# Side-chain replacements in a minibinder against a DjlA domain protein

The target was a co-chaperone DjlA N-terminal domain-containing protein from Bacillota.

Target sequence: MFLNMLNERESKDFLELALIAMNINGIIKESEKAVFQTYKMETGLQDYELVGKDYNQLVTVFQASTKKVKKAIIIELAGVLDADEEVDENERKWIEKLGIDWGFRNTEIRKMVRWVEDFNDLLKEGYEYINNR

Starting binder sequence: SENLVKALEVFLRILRKYGKYMPSLIVFIGLYEAAEWMYEEVTDEEDKKLVEEMMPIVKQLMEIATQKNPDMEKYRRLIDEIIELLEKFLERNS

Co-folded model of the target and the binder:
Amino acid sequence: MFLNMLNERESKDFLELALIAMNINGIIKESEKAVFQTYKMETGLQDYELVGKDYNQLVTVFQASTKKVKKAIIIELAGVLDADEEVDENERKWIEKLGIDWGFRNTEIRKMVRWVEDFNDLLKEGYEYINNR
Amino acid sequence: SENLVKALEVFLRILRKYGKYMPSLIVFIGLYEAAEWMYEEVTDEEDKKLVEEMMPIVKQLMEIATQKNPDMEKYRRLIDEIIELLEKFLERNS
């Protein structure tokens, strides 16, 4: 959705961060894999090989990014985590900590997550009709 | 069919609420699949013309969703066009 705001380095680091997010509970869901593939398409990084970067390094590197880029990342991470189920408590704590580390207020982070959940509810409904034609 | 109309109504809501603010490849993939479904089911010549007008617009939206610095003015015009075409189809078939 908002990945066109990221430069090439930011896009690669976002994919690394998204992989960490998807692994919070130790299992990557099929719906999360599907969303991740759309991230690769939207960034043009279909051939990028993930290296498994460290969380703290990624968070620190993104401190230099604009507030708009940080918002885009939080929104997109919430999107992958909400792919077929509501964001669980571990995932919500993870996103909230990330946003706080980047200087957002908790209420801002919660509004962004709610926005994503509302969008994904409509998207899921639309695809349910298509898939059950 | 009733399910086609319901699918199109959902995608129209997505486009109205979110569509002008950002391109979304996953939205436009779904919309393209719905347009292919429309093409398979329509028998009326006016409805067929509407679908034929929609399909190249949806393809352009999909292309824009993968662009680094998309032309947002062109993007919003395409969104307005696809909304209008969907509204016409739904008015005729609801």
């Amino acid at each position: 959705m908002f990945l066109n705001m990221l430069n090439e380095r930011e896009s690669k680091d976002f994919l690394e961060l998204a992989l960490i997010a998807m692994n919070i509970n130790g299992i990557i869901k099929e719906s999360e894999k599907a969303v991740f593939q759309t991230y690769k398409m939207e960034t043009g990084l279909q051939d990028y090989e993930l290296v498994g970067k460290d969380y703290n390094q990624l968070v620190t590197v993104f401190q230099a990014s604009t507030k708009k880029v940080k918002k885009a990342i939080i929104i997109e991470l919430a999107g992958v985590l909400d792919a077929d189920e509501e964001v669980d408590e571990n995932e919500r704590k993870w996103i909230e900590k990330l946003g706080i580390d980047w200087g957002f207020r908790n209420t801002e982070i919660r509004k962004m997550v709610r926005w994503v959940e509302d969008f994904n509810d409509l998207l899921k409904e639309g695809y349910e009709y298509i898939n059950n034609r | 069919s009733e399910n086609l109309v319901k699918a199109l109504e959902v995608f129209l809501r997505i486009l109205r609420k979110y569509g002008k603010y950002m391109p979304s490849l996953i939205v436009f993939i779904g919309l393209y699949e719905a347009a292919e479904w429309m093409y398979e089911e329509v028998t009326d010549e006016e409805d067929k013309k509407l679908v034929e007008e929609m399909m190249p617009i949806v393809k352009q939206l999909m292309e824009i969703a993968t662009q680094k610095n998309p032309d947002m003015e062109k993007y919003r015009r395409l969104i307005d066009e696809i909304i209008e075409l969907l509204e016409k189809f739904l008015e005729r078939n609801s």

None of these binders was made or assayed, and all structures and outcomes are computed predictions.

## Lysine 6 to methionine

Lys6, in the binder's first helix, lay against target Tyr129. The design with methionine there ranked about level with the starting binder, which remained the incumbent. Met6 met the same ring, suggesting that either long side chain could supply this contact and that the charge mattered little.

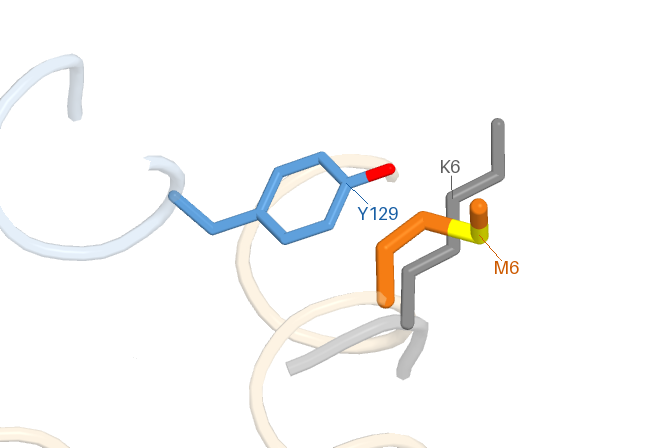
Lysine 6 to methionine beside target Tyr129, with the old side chain in gray, the new one in orange and the target in blue. The close-ups each come from a single predicted structure, whose polar contacts are dashed; the text follows the consensus of the predictions, so the two can differ.

## Lysine 6 to tryptophan and phenylalanine 11 to aspartate

This design altered Lys6 again, along with Phe11, whose ring rested on target Gly126, Tyr127 and Ile130. It was a far poorer predicted binder, and no reliable bound arrangement emerged. Burying a carboxylate on a nonpolar patch was a plausible cause, although the effect of the bulky tryptophan could not be separated from it.

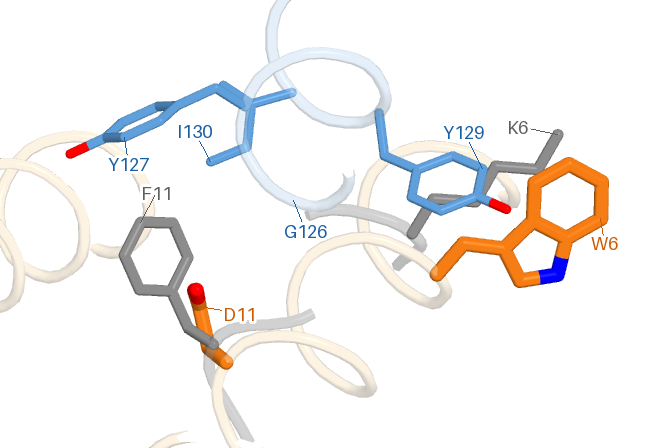
Lysine 6 to tryptophan and phenylalanine 11 to aspartate, with target Gly126, Tyr127, Tyr129 and Ile130.

## Methionine 22 to isoleucine and lysine 68 to methionine

Both positions lay in binder loops. Met22 touched target Met1, Phe2, Trp115 and Phe119, while Lys68 hydrogen-bonded to the backbone of target Leu6. The pair of replacements was computed to be roughly neutral and was not kept. Ile22 reached only Met1 and Phe2, and Met68 traded the hydrogen bond for packing against target Asn4 and Thr43. Gains and losses may have cancelled.

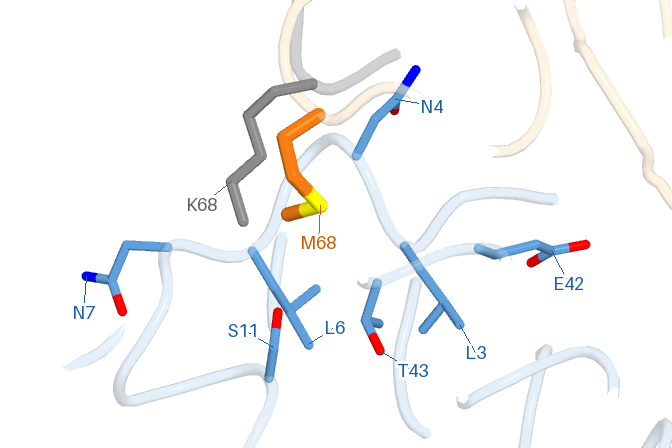
Lysine 68 to methionine, with target residues including Asn4, Leu6, Ser11 and Thr43.

## Glycine 30 to methionine

Gly30, in the binder's second helix, made a backbone hydrogen bond to target Tyr127. Methionine here ranked worse than the incumbent. The new side chain reached target Leu123, Gly126 and Tyr127, but Tyr127 lost its hydrogen bonds to the binder backbone at positions 26 and 30. The absence of a side chain probably let that tyrosine approach the helix, an advantage the added packing did not replace.

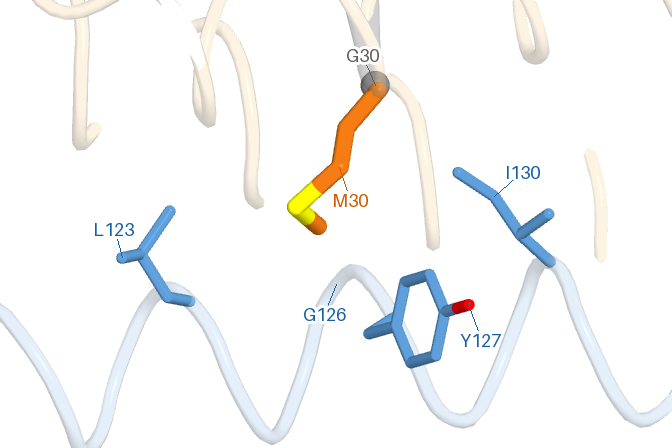
Glycine 30 to methionine, with target Leu123, Gly126, Tyr127 and Ile130.

## Valine 10 to glutamate, isoleucine 14 to lysine and proline 23 to threonine

In the binder's first helix, Val10 contacted target Glu125, Gly126 and Tyr129, and Ile14 contacted target Leu122 and Leu123. Pro23, in the following loop, only grazed target Met1. The design was predicted to bind far more weakly and could not be placed on the target with confidence. The likeliest explanation was the introduction of charges into a hydrophobic face, with Glu10 also near target Glu125, but no single replacement was isolated.

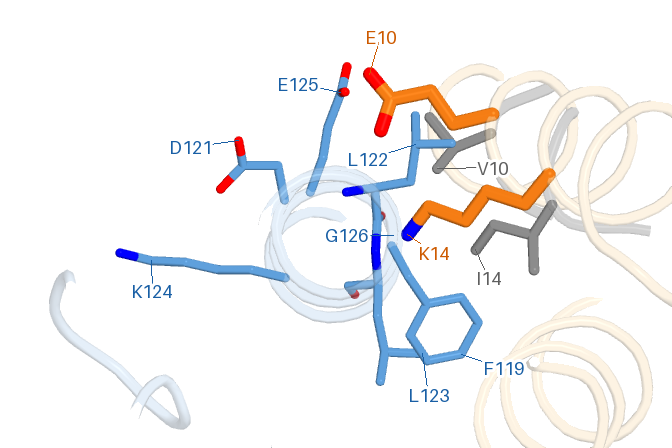
Valine 10 to glutamate and isoleucine 14 to lysine, overlaid on the earlier design's pose, with target residues including Leu122, Leu123, Glu125 and Gly126.

## Serine 24 to aspartate and isoleucine 26 to leucine

Binder loop residue Ser24 made only glancing contact with target Met1, Glu42 and Phe119. Ile26, in the second helix, leaned on target Leu123 and Tyr127 and hydrogen-bonded to the latter through its backbone. This design was a better predicted binder and became the incumbent.

Asp24 settled against Met1 and Phe119, despite lying near the like-charged Glu42. Leu26 kept the backbone bond and shifted its packing to target Thr38. Binder Leu25 also gained contact with Thr38, and binder Thr66 with target Met41. Closer engagement of that target helix may have explained the gain, which could not be assigned to either replacement alone.

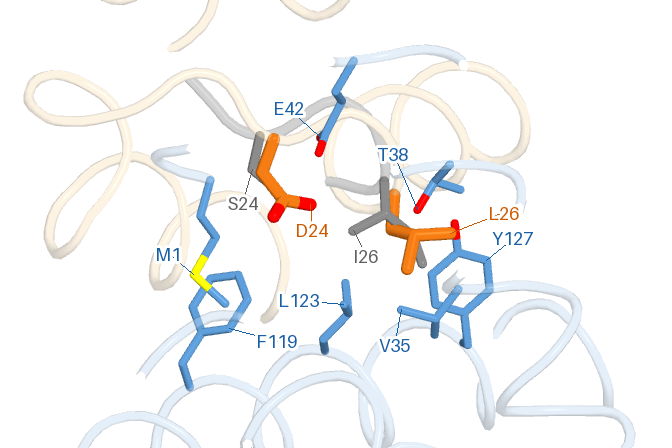
Serine 24 to aspartate and isoleucine 26 to leucine, with target residues including Met1, Thr38, Glu42, Phe119 and Tyr127.

## Tyrosine 18 to glutamate

Tyr18, in the binder's first helix, sat against the rings of target Trp115 and Phe119. Its replacement was computed to be strongly unfavorable. Glu18 scarcely reached Trp115, and the backbone hydrogen bond from binder Leu25 to target Glu42 also disappeared. This aromatic patch apparently needed a broad, largely nonpolar partner, which a shorter, charged side chain could not provide.

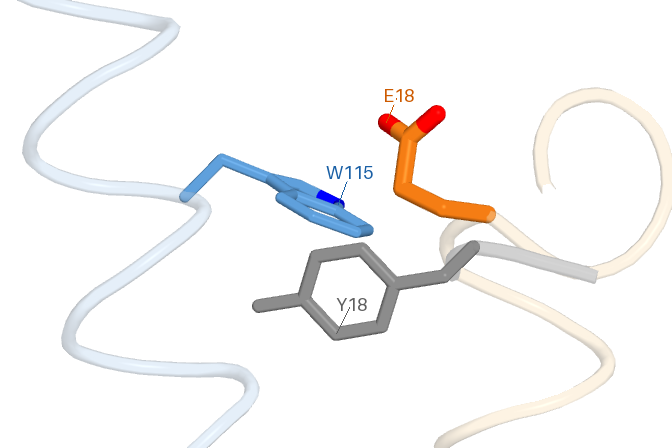
Tyrosine 18 to glutamate near target Trp115, with the old binder overlaid on the new pose.

## Alanine 7 to isoleucine, arginine 13 to tyrosine and threonine 66 to methionine

Binder Ala7 touched target Tyr129, Arg13 formed a salt bridge with target Glu125, and Thr66, in the third helix, touched target Met41. With all three replaced, the design ranked far worse and yielded no dependable model of the complex. Crowding at position 7 or 66 and loss of the salt bridge were all possible contributors.

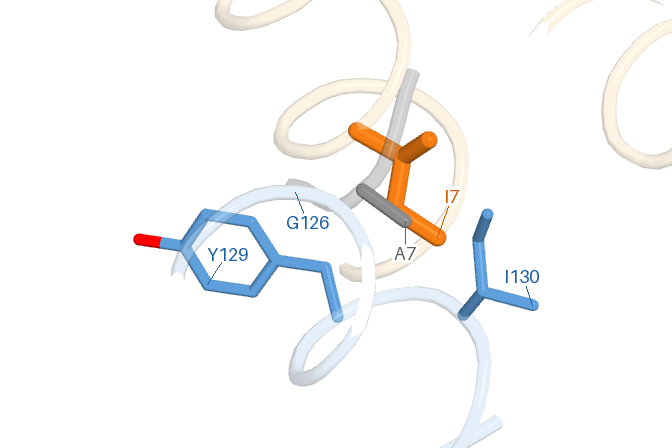
Alanine 7 to isoleucine, with target Gly126, Tyr129 and Ile130.

## Leucine 25 to alanine

Leu25, early in the binder's second helix, covered target Thr38, Met41 and Glu42, and its backbone hydrogen-bonded to Glu42. The alanine design was expected to be a weaker binder. Ala25 held no consistent contact with the target, even through its backbone, so the leucine side chain probably both supplied packing and positioned the main chain.

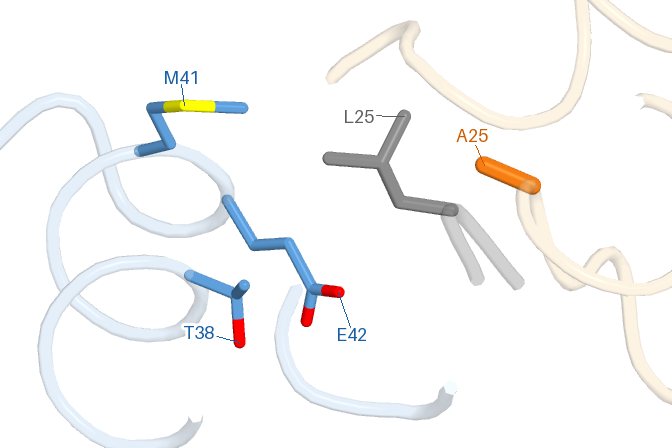
Leucine 25 to alanine, with target Thr38, Met41 and Glu42.

## Tryptophan 37 to phenylalanine

Farther along the binder's second helix, Trp37 lay across target Tyr129, Ile130 and Arg133. Phenylalanine left the ranking essentially unchanged, and the incumbent stood. The smaller ring kept Ile130 and Arg133 but lost Tyr129, and binder Glu40 lost its salt bridge to Arg133. New contacts from binder Asn3 to target Asn132 and from binder Leu4 to Arg133 may have compensated.

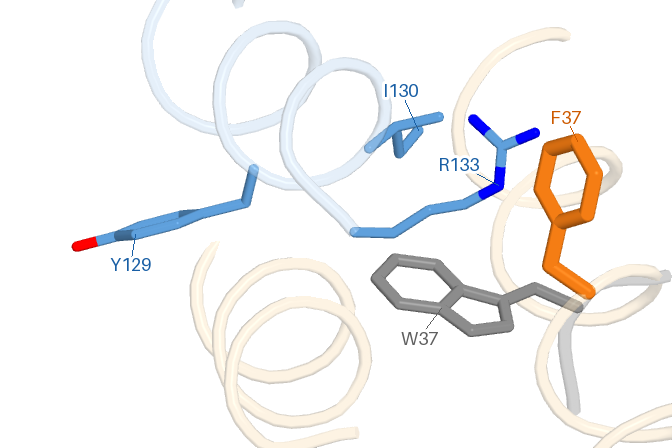
Tryptophan 37 to phenylalanine, with target Tyr129, Ile130 and Arg133.

## Arginine 13 to serine and leucine 25 to valine

Binder Arg13 paired with target Glu125, while Leu25 rested on target Thr38, Met41 and Glu42. Shortening both gave a poorer predicted binder. Neither Ser13 nor Val25 stayed in touch with the target. Valine, like alanine before it, seemed too short for position 25, although the missing salt bridge may have shared responsibility.

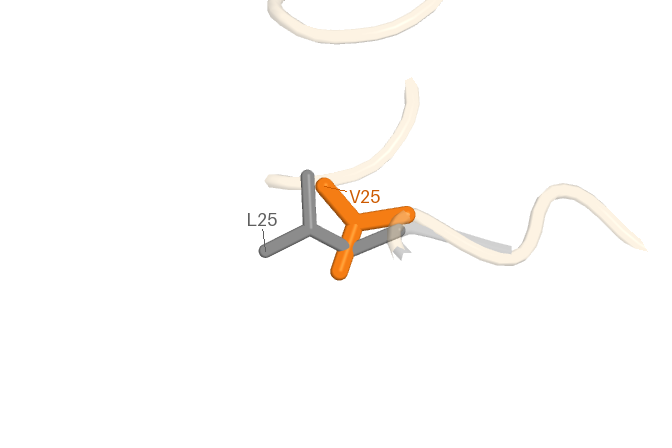
Leucine 25 to valine, with the old binder overlaid on the new pose and no target residue near enough to draw.

## Aspartate 24 to leucine

Binder Asp24 contacted target Met1 and Phe119 and lay close to the negative charge of target Glu42. With leucine there, the design was predicted to bind more weakly. Leu24 kept both packing partners and removed the charge repulsion, so its own contacts did not explain the result. Contacts elsewhere were reshuffled, including the loss of one between binder Met22 and Phe119. A small polar residue may have better supported the turn into the second helix.

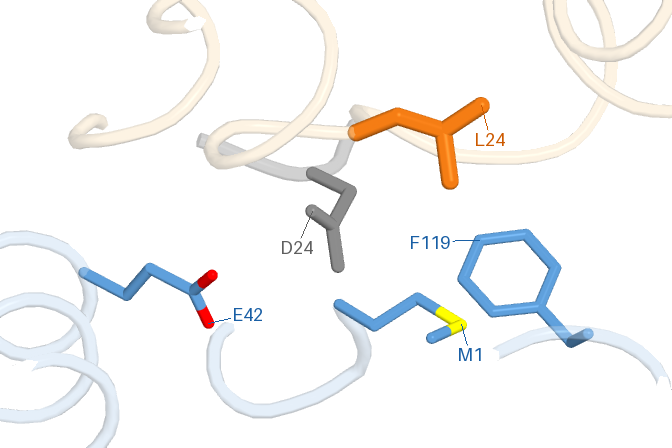
Aspartate 24 to leucine, with target Met1, Glu42 and Phe119.

## Alanine 7 to leucine

The methyl group of binder Ala7 faced target Tyr129. Enlarging it to leucine was computed to be unfavorable. Leu7 touched target Gly126 and Ile130 as well as Tyr129, but binder Val10 and Trp37 both lost contact with that tyrosine. The extra bulk probably displaced its neighbors' packing, a reading consistent with the earlier design containing Ile7.

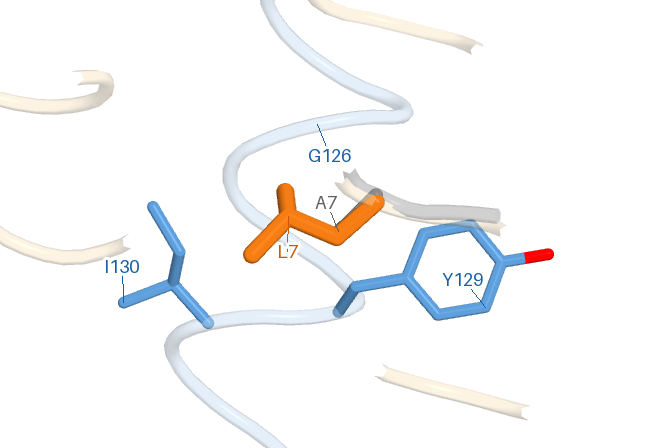
Alanine 7 to leucine, with target Gly126, Tyr129 and Ile130.

## Isoleucine 29 to leucine, glutamate 33 to glutamine and lysine 68 to alanine

In the incumbent, Ile29 brushed target Tyr127, Glu33 lay against target Ile130, and Lys68 hydrogen-bonded to target Ser11. The triple replacement ranked worse. Leu29 and Gln33 behaved much like their predecessors, whereas Ala68 lost the hydrogen bond and made only marginal contacts. That loss was a possible cause, but it was not isolated, and an earlier design with Met68 had given up lysine's hydrogen bonding without an evident net penalty.

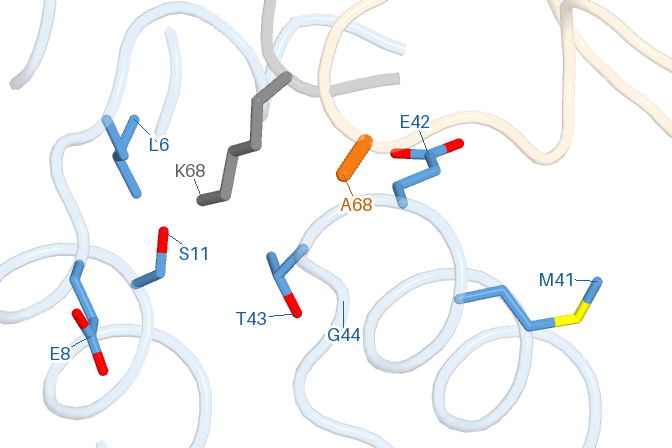
Lysine 68 to alanine, with target residues including Leu6, Ser11, Glu42 and Thr43.

## Proline 23 to threonine

Binder Pro23, just within reach of target Met1, was now replaced on its own. The design was predicted to bind more tightly and became the incumbent, carrying Thr23 alongside Asp24 and Leu26. Thr23 formed a hydrogen bond to target Asn4. Threonine offers a hydroxyl and a backbone NH, both absent from proline, which probably suited the target's N-terminal segment. The result also suggested that Glu10, Lys14 or both had caused the earlier large loss in the design containing Thr23.

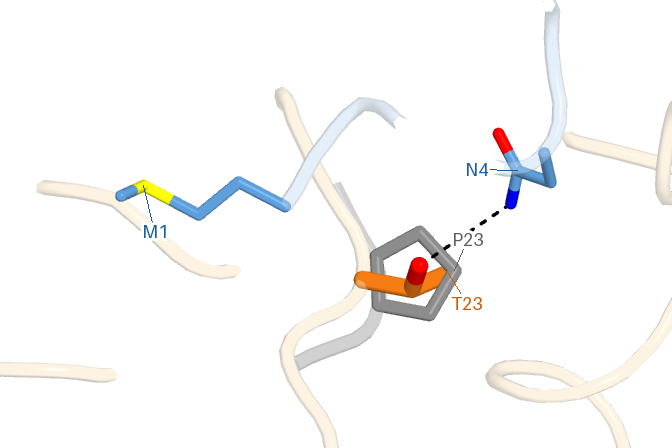
Proline 23 to threonine, with target Met1 and Asn4.

## Aspartate 24 to serine, leucine 26 to arginine and tryptophan 37 to phenylalanine

Binder Asp24 lay against target Met1 and Phe119, near Glu42. Leu26 touched target Thr38 and Leu123, with its backbone bonded to Tyr127, and Trp37 covered target Tyr129, Ile130 and Arg133. The combination was expected to be a stronger binder and became the incumbent.

Arg26 preserved the leucine's contacts, added target Val35 and hydrogen-bonded to target Asn120. Ser24 touched the target only lightly but removed the like-charge pairing. Phe37 was again accompanied by new contacts from binder Asn3 and Leu4 and by loss of the Glu40 salt bridge. Because Phe37 alone had been neutral, the gain plausibly arose at position 24 or 26, though neither was isolated.

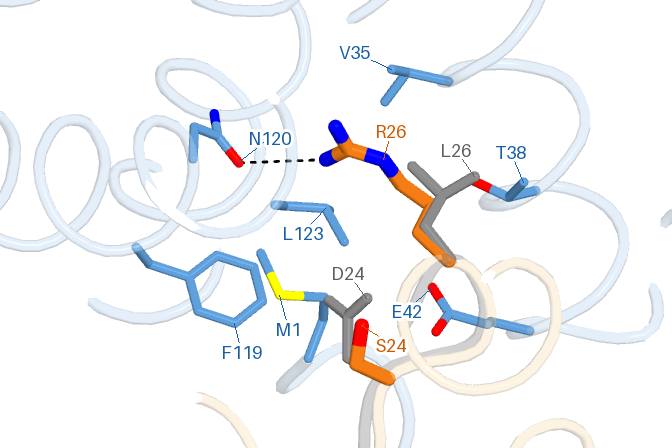
Leucine 26 to arginine and aspartate 24 to serine, with target residues including Val35, Thr38, Glu42, Asn120 and Leu123.

## The final design

The best design overall differed from the start by proline 23 to threonine, isoleucine 26 to arginine and tryptophan 37 to phenylalanine, position 24 having returned to serine.

Final binder sequence: SENLVKALEVFLRILRKYGKYMTSLRVFIGLYEAAEFMYEEVTDEEDKKLVEEMMPIVKQLMEIATQKNPDMEKYRRLIDEIIELLEKFLERNS

It ranked far better than the starting binder, and its interface was predicted with confidence. In this model, the hydrogen bond from Thr23 joined its backbone to that of target Met1.

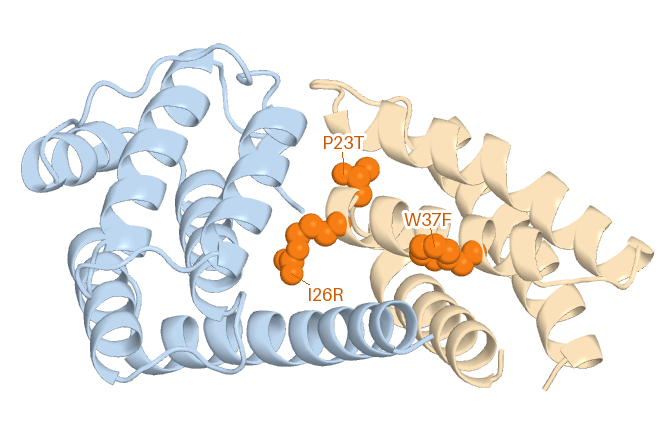
The final complex, with the target in pale blue, the binder in pale orange and side chains that differ from the start as orange spheres.

## What the predictions favored

The predictions favored a largely nonpolar binder face along the target helix spanning Trp115 to Ile130. Binder Val10, Phe11, Ile14 and Tyr18 carried much of this face, with Met22 joining the aromatic patch and Arg13 pairing with target Glu125. Position 37 accepted either tryptophan or phenylalanine. Positions 7 and 30 did best when small, since larger residues added contacts of their own while disrupting others.

Toward target Thr38, Met41 and Glu42, the models favored the reach of leucine at binder position 25. Around it, the best design had a hydrogen-bonding threonine at 23, a small polar residue at 24, and an arginine at 26 that combined packing with a hydrogen bond. Lys68 added polar contacts near the target's N-terminus. The changes to avoid, on these predictions, were charges in the nonpolar face, added bulk at 7 or 30, a shorter side chain at 25 and leucine at 24.